Interviewer: The target is a PIN-family toxin from a Mobiluncus mulieris toxin-antitoxin system: MFSAVLDTSVLYPSLLRDVLLELAWEKVYRPVWSDRILQELDAVIRRRHSHQTDMDVDSYITRLISRMNKAFPDALTADVRELELDLPDPKDVHVVACAEAGHAEAIITRNLKDFPPAALPQDIRAIPPDAFLLDSLDMNPQLFAQALGAIASRSGRHGLPISAFNDLVVHLDRKWCPGLRLTLSEHGF

The starting design is a 93-residue minibinder: SKLKELIKLAYKIIDIFGKILEIMISKGFELDEDDRFRLRLAYWDLEEAMNGEDDDEELSEEERIKKVEEALEELQKAQIKIIKKFLKEEAKK

Predicted structure:
Amino acid sequence: MFSAVLDTSVLYPSLLRDVLLELAWEKVYRPVWSDRILQELDAVIRRRHSHQTDMDVDSYITRLISRMNKAFPDALTADVRELELDLPDPKDVHVVACAEAGHAEAIITRNLKDFPPAALPQDIRAIPPDAFLLDSLDMNPQLFAQALGAIASRSGRHGLPISAFNDLVVHLDRKWCPGLRLTLSEHGF
Amino acid sequence: SKLKELIKLAYKIIDIFGKILEIMISKGFELDEDDRFRLRLAYWDLEEAMNGEDDDEELSEEERIKKVEEALEELQKAQIKIIKKFLKEEAKK
């Protein structure tokens, strides 16, 4: 099974996170993360949600992390050792170290420029989330559609209309994964 | 902070419209598919802006405020269009 590290940049946006984790739940790939990645997620949620007025941020983060680790017990990588890499930002070395320790083939990241191919170990590559989603769709079109359907069916909220499958596809296509609508159509969805 | 107060206002606007929509539906109003679709997308945009999820890089508070204001304006346009449709239907009765 293809194994990929999910870095903080793809875990923080809630809808993108839901798509990536739903695909993992459907066994499209094995997600990989570390305590350091989860600590970075905690920090960015606290920082960007500091202006929220109607949520308990501590409780939200605790429940999110607990659900992630409970749903994917093999994702959390132990014994991540330090690597000596010349990355543009030394603070990103731990993400590559997570990929090594977790035996991941890829790092899924929105910050591709921080992981230049020349600086990565030979068997690890950085992939932007839109490319990863489109590849996953081409490889497993039925499972991909099932994942989106599950997300759409649970997106209803007080005061909001219930989501349809096409609403999610259009939103993802324009905000997170250009090409999604066309590629789904090519597979008969 | 200004961003915090803007987010409070956005949630109030969402809640109030939800209650107005329930009343309109109880009076026989049917929310057409295009209006439902526009509302749904506008809410995702607003939610992502309020949580700072749109951009890879950290934005200044001023930049965050601008994104939330733009998303809220689009939501309100969708809401107002729906309310105007309801009022036109009521006037025919």

How does it sit?

Designer: Its second helix lies along the target from Arg157 to Trp176. The following loop reaches the target's Arg47, Arg48 and Arg110, while the first helix rests against the target's His51 and Thr53. All structures and binding outcomes here are computed predictions, not measurements.

Interviewer: Would Asp55→Ser be a predicted step backward for this binder?

Designer: No, a step forward. This loop residue hydrogen-bonds to the target's Arg48 through its backbone, and serine keeps that bond. The binder's Glu53 stops resting against the target's Ser14. The contacts don't explain the gain, though removing a charge may ease repulsion within a very acidic loop. Ser55 is carried forward.

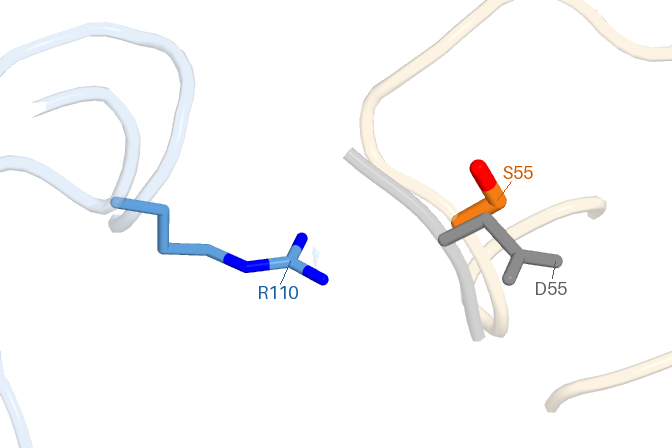
Asp55→Ser, with the old side chain gray, the new one orange and the target's Arg110 blue. In every panel, a dashed line is a polar contact in that particular model; the text follows the consensus of the predictions, so the two can differ.

Interviewer: How is Glu47→Gln predicted to fare compared with the best design so far?

Designer: About equally. Glutamine is similar in size but uncharged, so this second-helix position loses its salt bridge to the target's Arg157. That pairing apparently adds little. Glu47 stays.

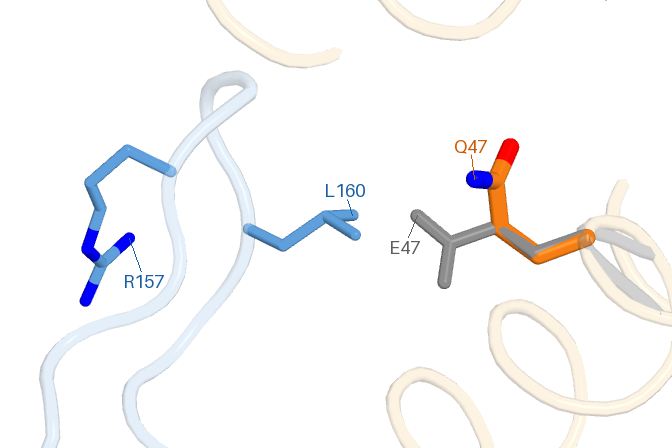
Glu47→Gln, with the target's Arg157 and Leu160.

Interviewer: Would ordering Leu3→Asp be expected to give me a better binder?

Designer: No, a worse one. Leu3, in the first helix, leans against the target's His51. Aspartate makes no lasting contact, and the binder's Lys4 also loses touch with the target's Thr53. A short, charged side chain probably cannot replace leucine's nonpolar surface, so Leu3 remains.

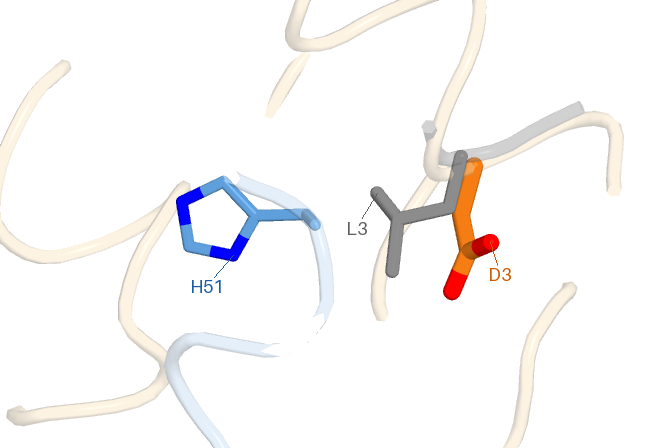
Leu3→Asp, with the target's His51.

Interviewer: Up, down or flat: how does Arg36→Ala affect predicted binding?

Designer: Down. From the second helix, Arg36 lies against the target's Pro161 and forms a salt bridge with its Asp167. Alanine does neither. The binder's Arg40 picks up a bridge to Asp167 but gives up its hydrogen bond to the target's Ser163, which seems insufficient compensation. Arg36 is kept.

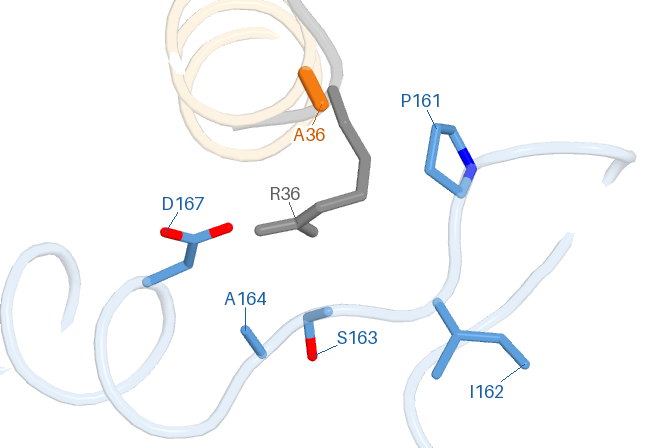
Arg36→Ala, with the target's Pro161, Ile162, Ser163 and Asp167.

Interviewer: Can Glu57→Ala be regarded as beneficial for modelled engagement of the target?

Designer: No, it is strongly detrimental. Glu57, in the loop, only grazes the target's Arg48, yet the variant cannot be placed reliably on the target. So faint a contact doesn't explain that. The charge might help the loop settle near the target's arginines, but this is conjecture. Glu57 stays.

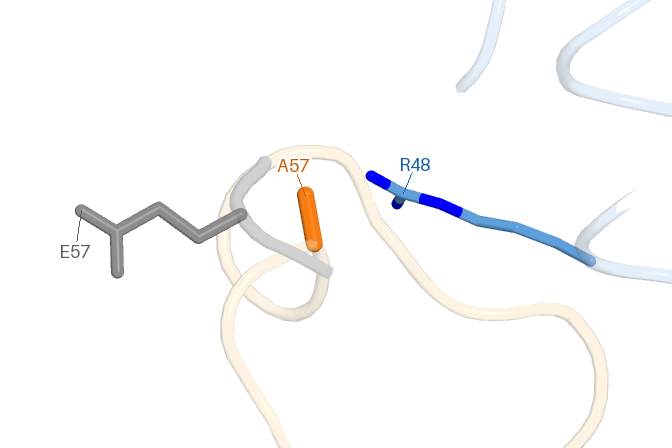
Glu57→Ala, with the variant laid onto the earlier design's pose and the target's Arg48 drawn.

Interviewer: Is Asp56→Pro predicted to bind more strongly than the best design so far?

Designer: Yes, more strongly. This loop position keeps its backbone hydrogen bond to the target's Arg48, and trades a hydrogen bond with the target's Asn111 for packing against its Arg110. The binder's Glu53 gains a backbone hydrogen bond to Arg110 while losing a bond to the target's Ser14. Proline's ring restricts the backbone and may steady a useful loop shape. Pro56 joins Ser55.

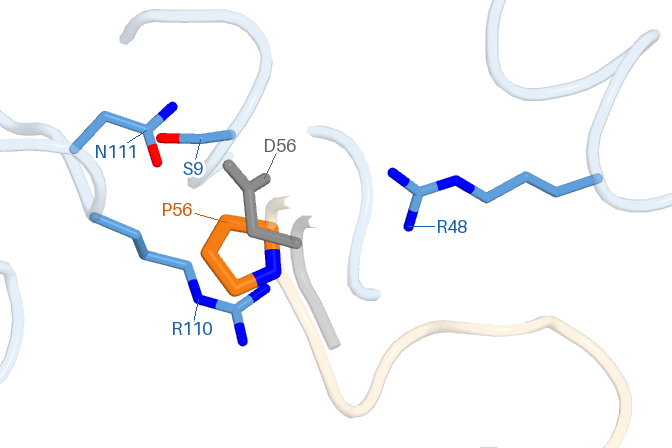
Asp56→Pro, with the target's Arg48, Arg110 and Asn111.

Interviewer: Would Trp44→Lys be a step backward?

Designer: Yes, predicted binding worsens greatly. Trp44, in the second helix, covers the target's Ser163, Asp167, Leu168 and His171. Lysine reaches only the target's Leu15 and His171. The binder's Arg36 also loses its hold on the target's Pro161 and Asp167, and the binder's Tyr43 leaves the target's Leu160. Despite new polar contacts elsewhere, a thin, charged chain seems a poor replacement for the broad ring. Trp44 remains.

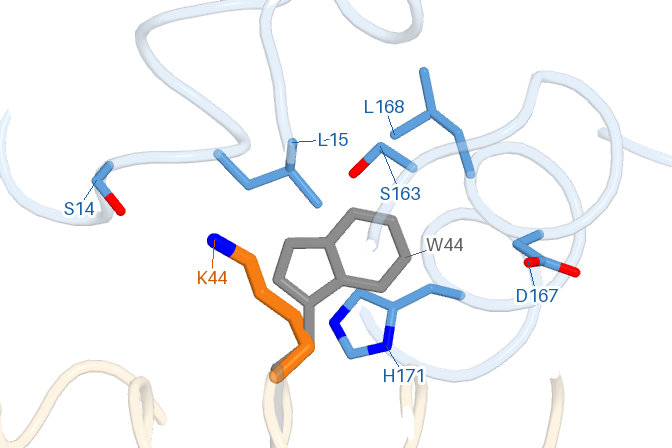
Trp44→Lys, with the target's Leu15, Ser163, Asp167, Leu168 and His171.

Interviewer: How does Lys4→Gln fare in the predictions?

Designer: About as well as the best design so far. Both side chains reach from the first helix to the target's His51 and Thr53, suggesting that this contact needs no positive charge. The binder's Arg36 gains a hydrogen bond to the backbone of the target's Ile162, without evident benefit. Lys4 is retained.

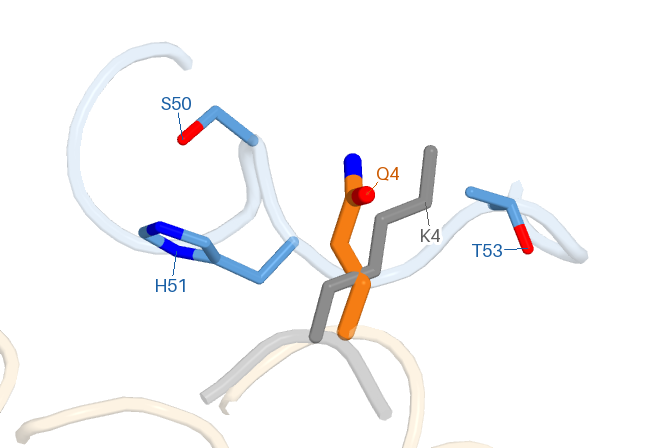
Lys4→Gln, with the target's Ser50, His51 and Thr53.

Interviewer: If I ordered Glu58→Gln, should I expect a better binder than I have now?

Designer: No, a far worse one is predicted. Glu58, in the loop, lies along the target's Arg47 and forms salt bridges with its Arg47 and Arg48. Glutamine holds no consistent contact, and the binder adopts a different pose. Since the side chains are so alike in shape, the lost charge is the likely cause. Glu58 stays.

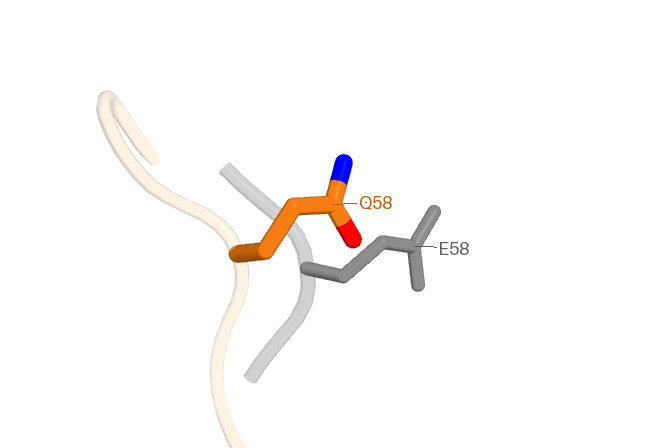
Glu58→Gln, with the old binder laid onto the new pose and no target residue close enough to draw.

Interviewer: Does Trp44→Leu send computed binding up, down or leave it flat?

Designer: Down. Leucine still meets the target's His171 but loses its Ser163, Asp167 and Leu168. New packing between the binder's Glu48 and that histidine doesn't make up the difference. Taken with lysine, this suggests that the site rewards tryptophan's breadth, and that being nonpolar is not enough. Trp44 is kept.

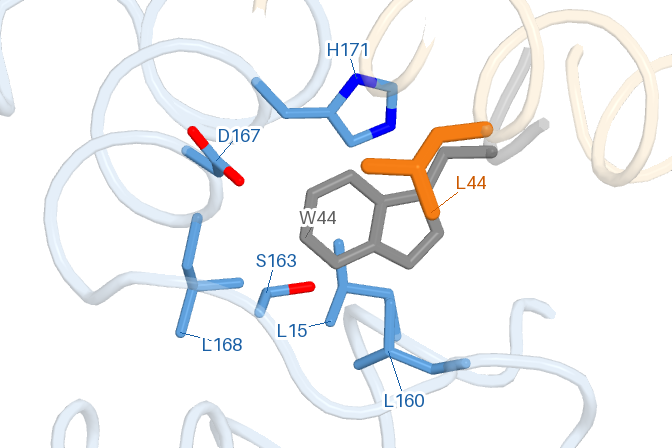
Trp44→Leu, with the target's Ser163, Asp167, Leu168 and His171.

Interviewer: Do the predictions make Leu41→Gly beneficial for engaging the target?

Designer: No, it is inconsequential. Leu41, in the second helix, touches the target's His171, whereas glycine only skims that residue and the target's Arg174. The binder's Phe37 and Trp44 gain contacts with the target's Asn166 and Leu15 respectively, which may offset the loss. Leu41 stays.

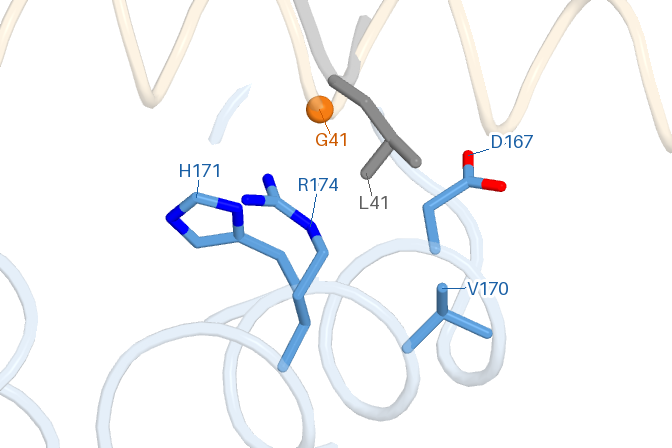
Leu41→Gly, with the target's Asp167, Val170, His171 and Arg174.

Interviewer: Is the Leu3→His variant modelled as a stronger binder than the best design so far?

Designer: No, much weaker. Like aspartate, histidine loses the contact with the target's His51. Farther away, the binder's Glu48 and Asp54 lose their salt bridges to the target's Lys175, and Asp54 its backbone bond to the target's Arg110, although hydrogen bonds appear elsewhere. Leucine may help seat the whole binder in a way neither polar replacement can. Leu3 remains.

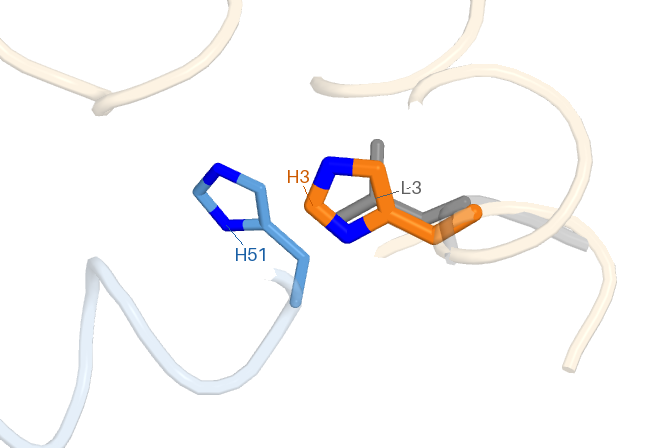
Leu3→His, with the target's His51.

Interviewer: Would Ser1→Pro be a step backward in predicted binding?

Designer: No, more like standing still. The binder's first residue only brushes the target's His51, and proline makes no persistent contact. There is probably little to lose at this end of the chain. The substitution is not adopted.

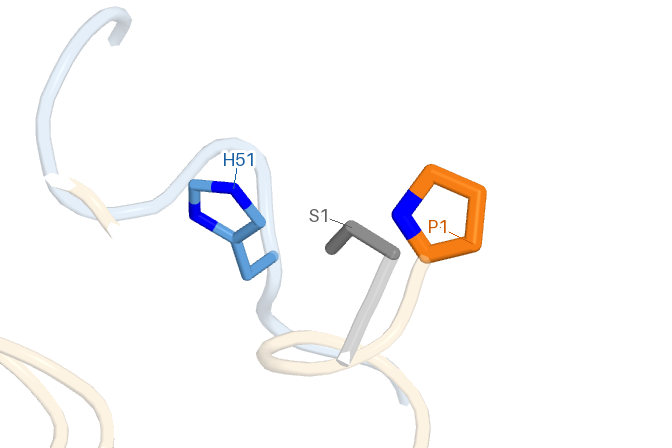
Ser1→Pro, with the target's His51.

Interviewer: How is Arg64→Trp expected to fare beside the best design so far?

Designer: It fares better. Arg64, in the third helix, hydrogen-bonds to the backbone of the target's Arg48. Tryptophan instead lies against the target's Arg48 and His51. Aromatic rings pair well with both side chains, and removing a positive charge near this basic patch may also help. The gain comes even though the binder's Asn51 loses contact with the target's His49, and the binder's Glu58 its bridge to Arg48. Trp64 is carried forward.

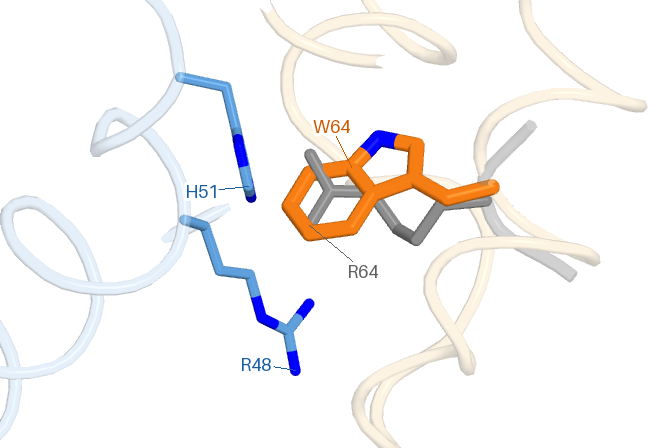
Arg64→Trp, with the target's Arg48 and His51.

Interviewer: Going by the predictions, would ordering Arg40→Tyr give me a better binder?

Designer: No, a worse binder. At this second-helix position, tyrosine preserves the hydrogen bond to the target's Ser163 and the packing against its Ser163 and Asp167, and adds its Leu160. The binder's Ile14 and Tyr43 also reach the target's His158, while the binder's Trp44 loses Ser163. The contacts don't clearly explain the decline, though positive charge near Asp167 may matter. Arg40 stays.

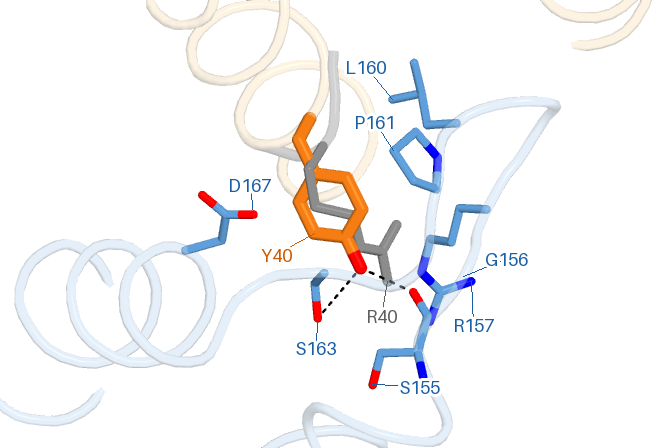
Arg40→Tyr, with the target's Leu160, Ser163 and Asp167.

Interviewer: Up, down or flat: what does Glu48→Ala do to modelled binding?

Designer: Down. Glu48, in the second helix, hydrogen-bonds to the target's His171 and Trp176, rests against that tryptophan and forms a salt bridge with the target's Lys175. Alanine scarcely reaches Lys175. The binder's Glu58 regains its bridge to the target's Arg48, but the lost polar network apparently matters more. Glu48 is kept.

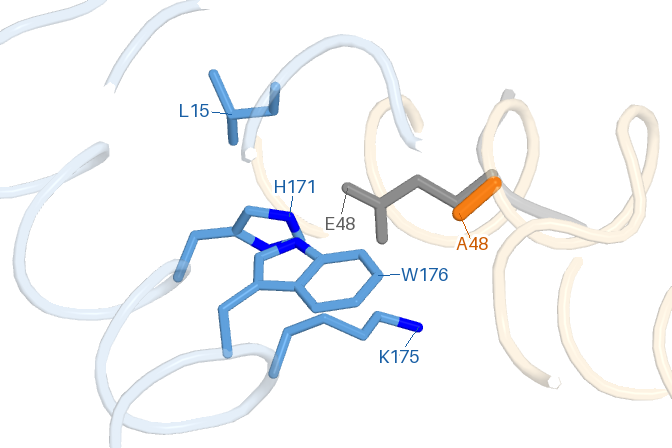
Glu48→Ala, with the target's His171, Lys175 and Trp176.

Interviewer: Which design is best overall?

Designer: The one combining Asp55→Ser, Asp56→Pro and Arg64→Trp. It is predicted to bind far better than the start, with a confidently modelled interface. Its sequence is: SKLKELIKLAYKIIDIFGKILEIMISKGFELDEDDRFRLRLAYWDLEEAMNGEDSPEELSEEEWIKKVEEALEELQKAQIKIIKKFLKEEAKK

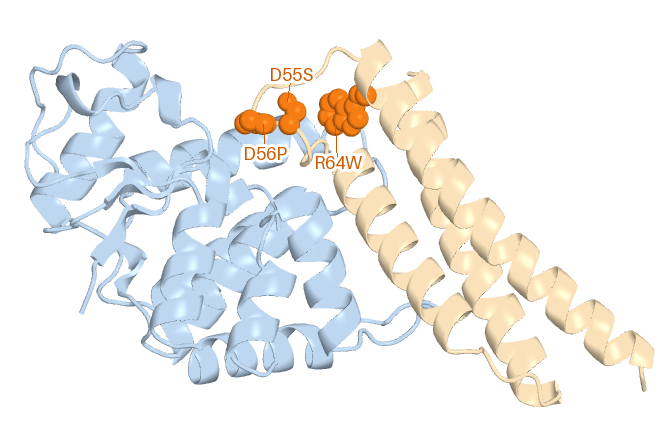
The final complex, with the target pale blue, the binder pale orange and the side chains that differ from the start as orange spheres.

Interviewer: What does this target want from a binder?

Designer: Along the binder's second helix, the predictions favor a broad aromatic ring at 44, arginines at 36 and 40 near the target's Asp167, and glutamate at 48 facing its His171, Lys175 and Trp176. Around the target's His51, they favor packing from the binder's Leu3 and Trp64.

In the binder's loop, charge matters position by position. Serine at 55 and proline at 56 are favored over aspartate, yet glutamate is preferred at 58, beside the target's Arg47, and for unclear reasons at 57. Binder positions 1, 4, 41 and 47 each tolerate the substitution tried, without gain.

The predictions argue against polar replacements for Leu3, smaller side chains at 36, 44 or 48, and neutralizing 57 or 58. They also caution against simply collecting contacts: tyrosine at 40 touches more of the target and is still predicted to bind worse.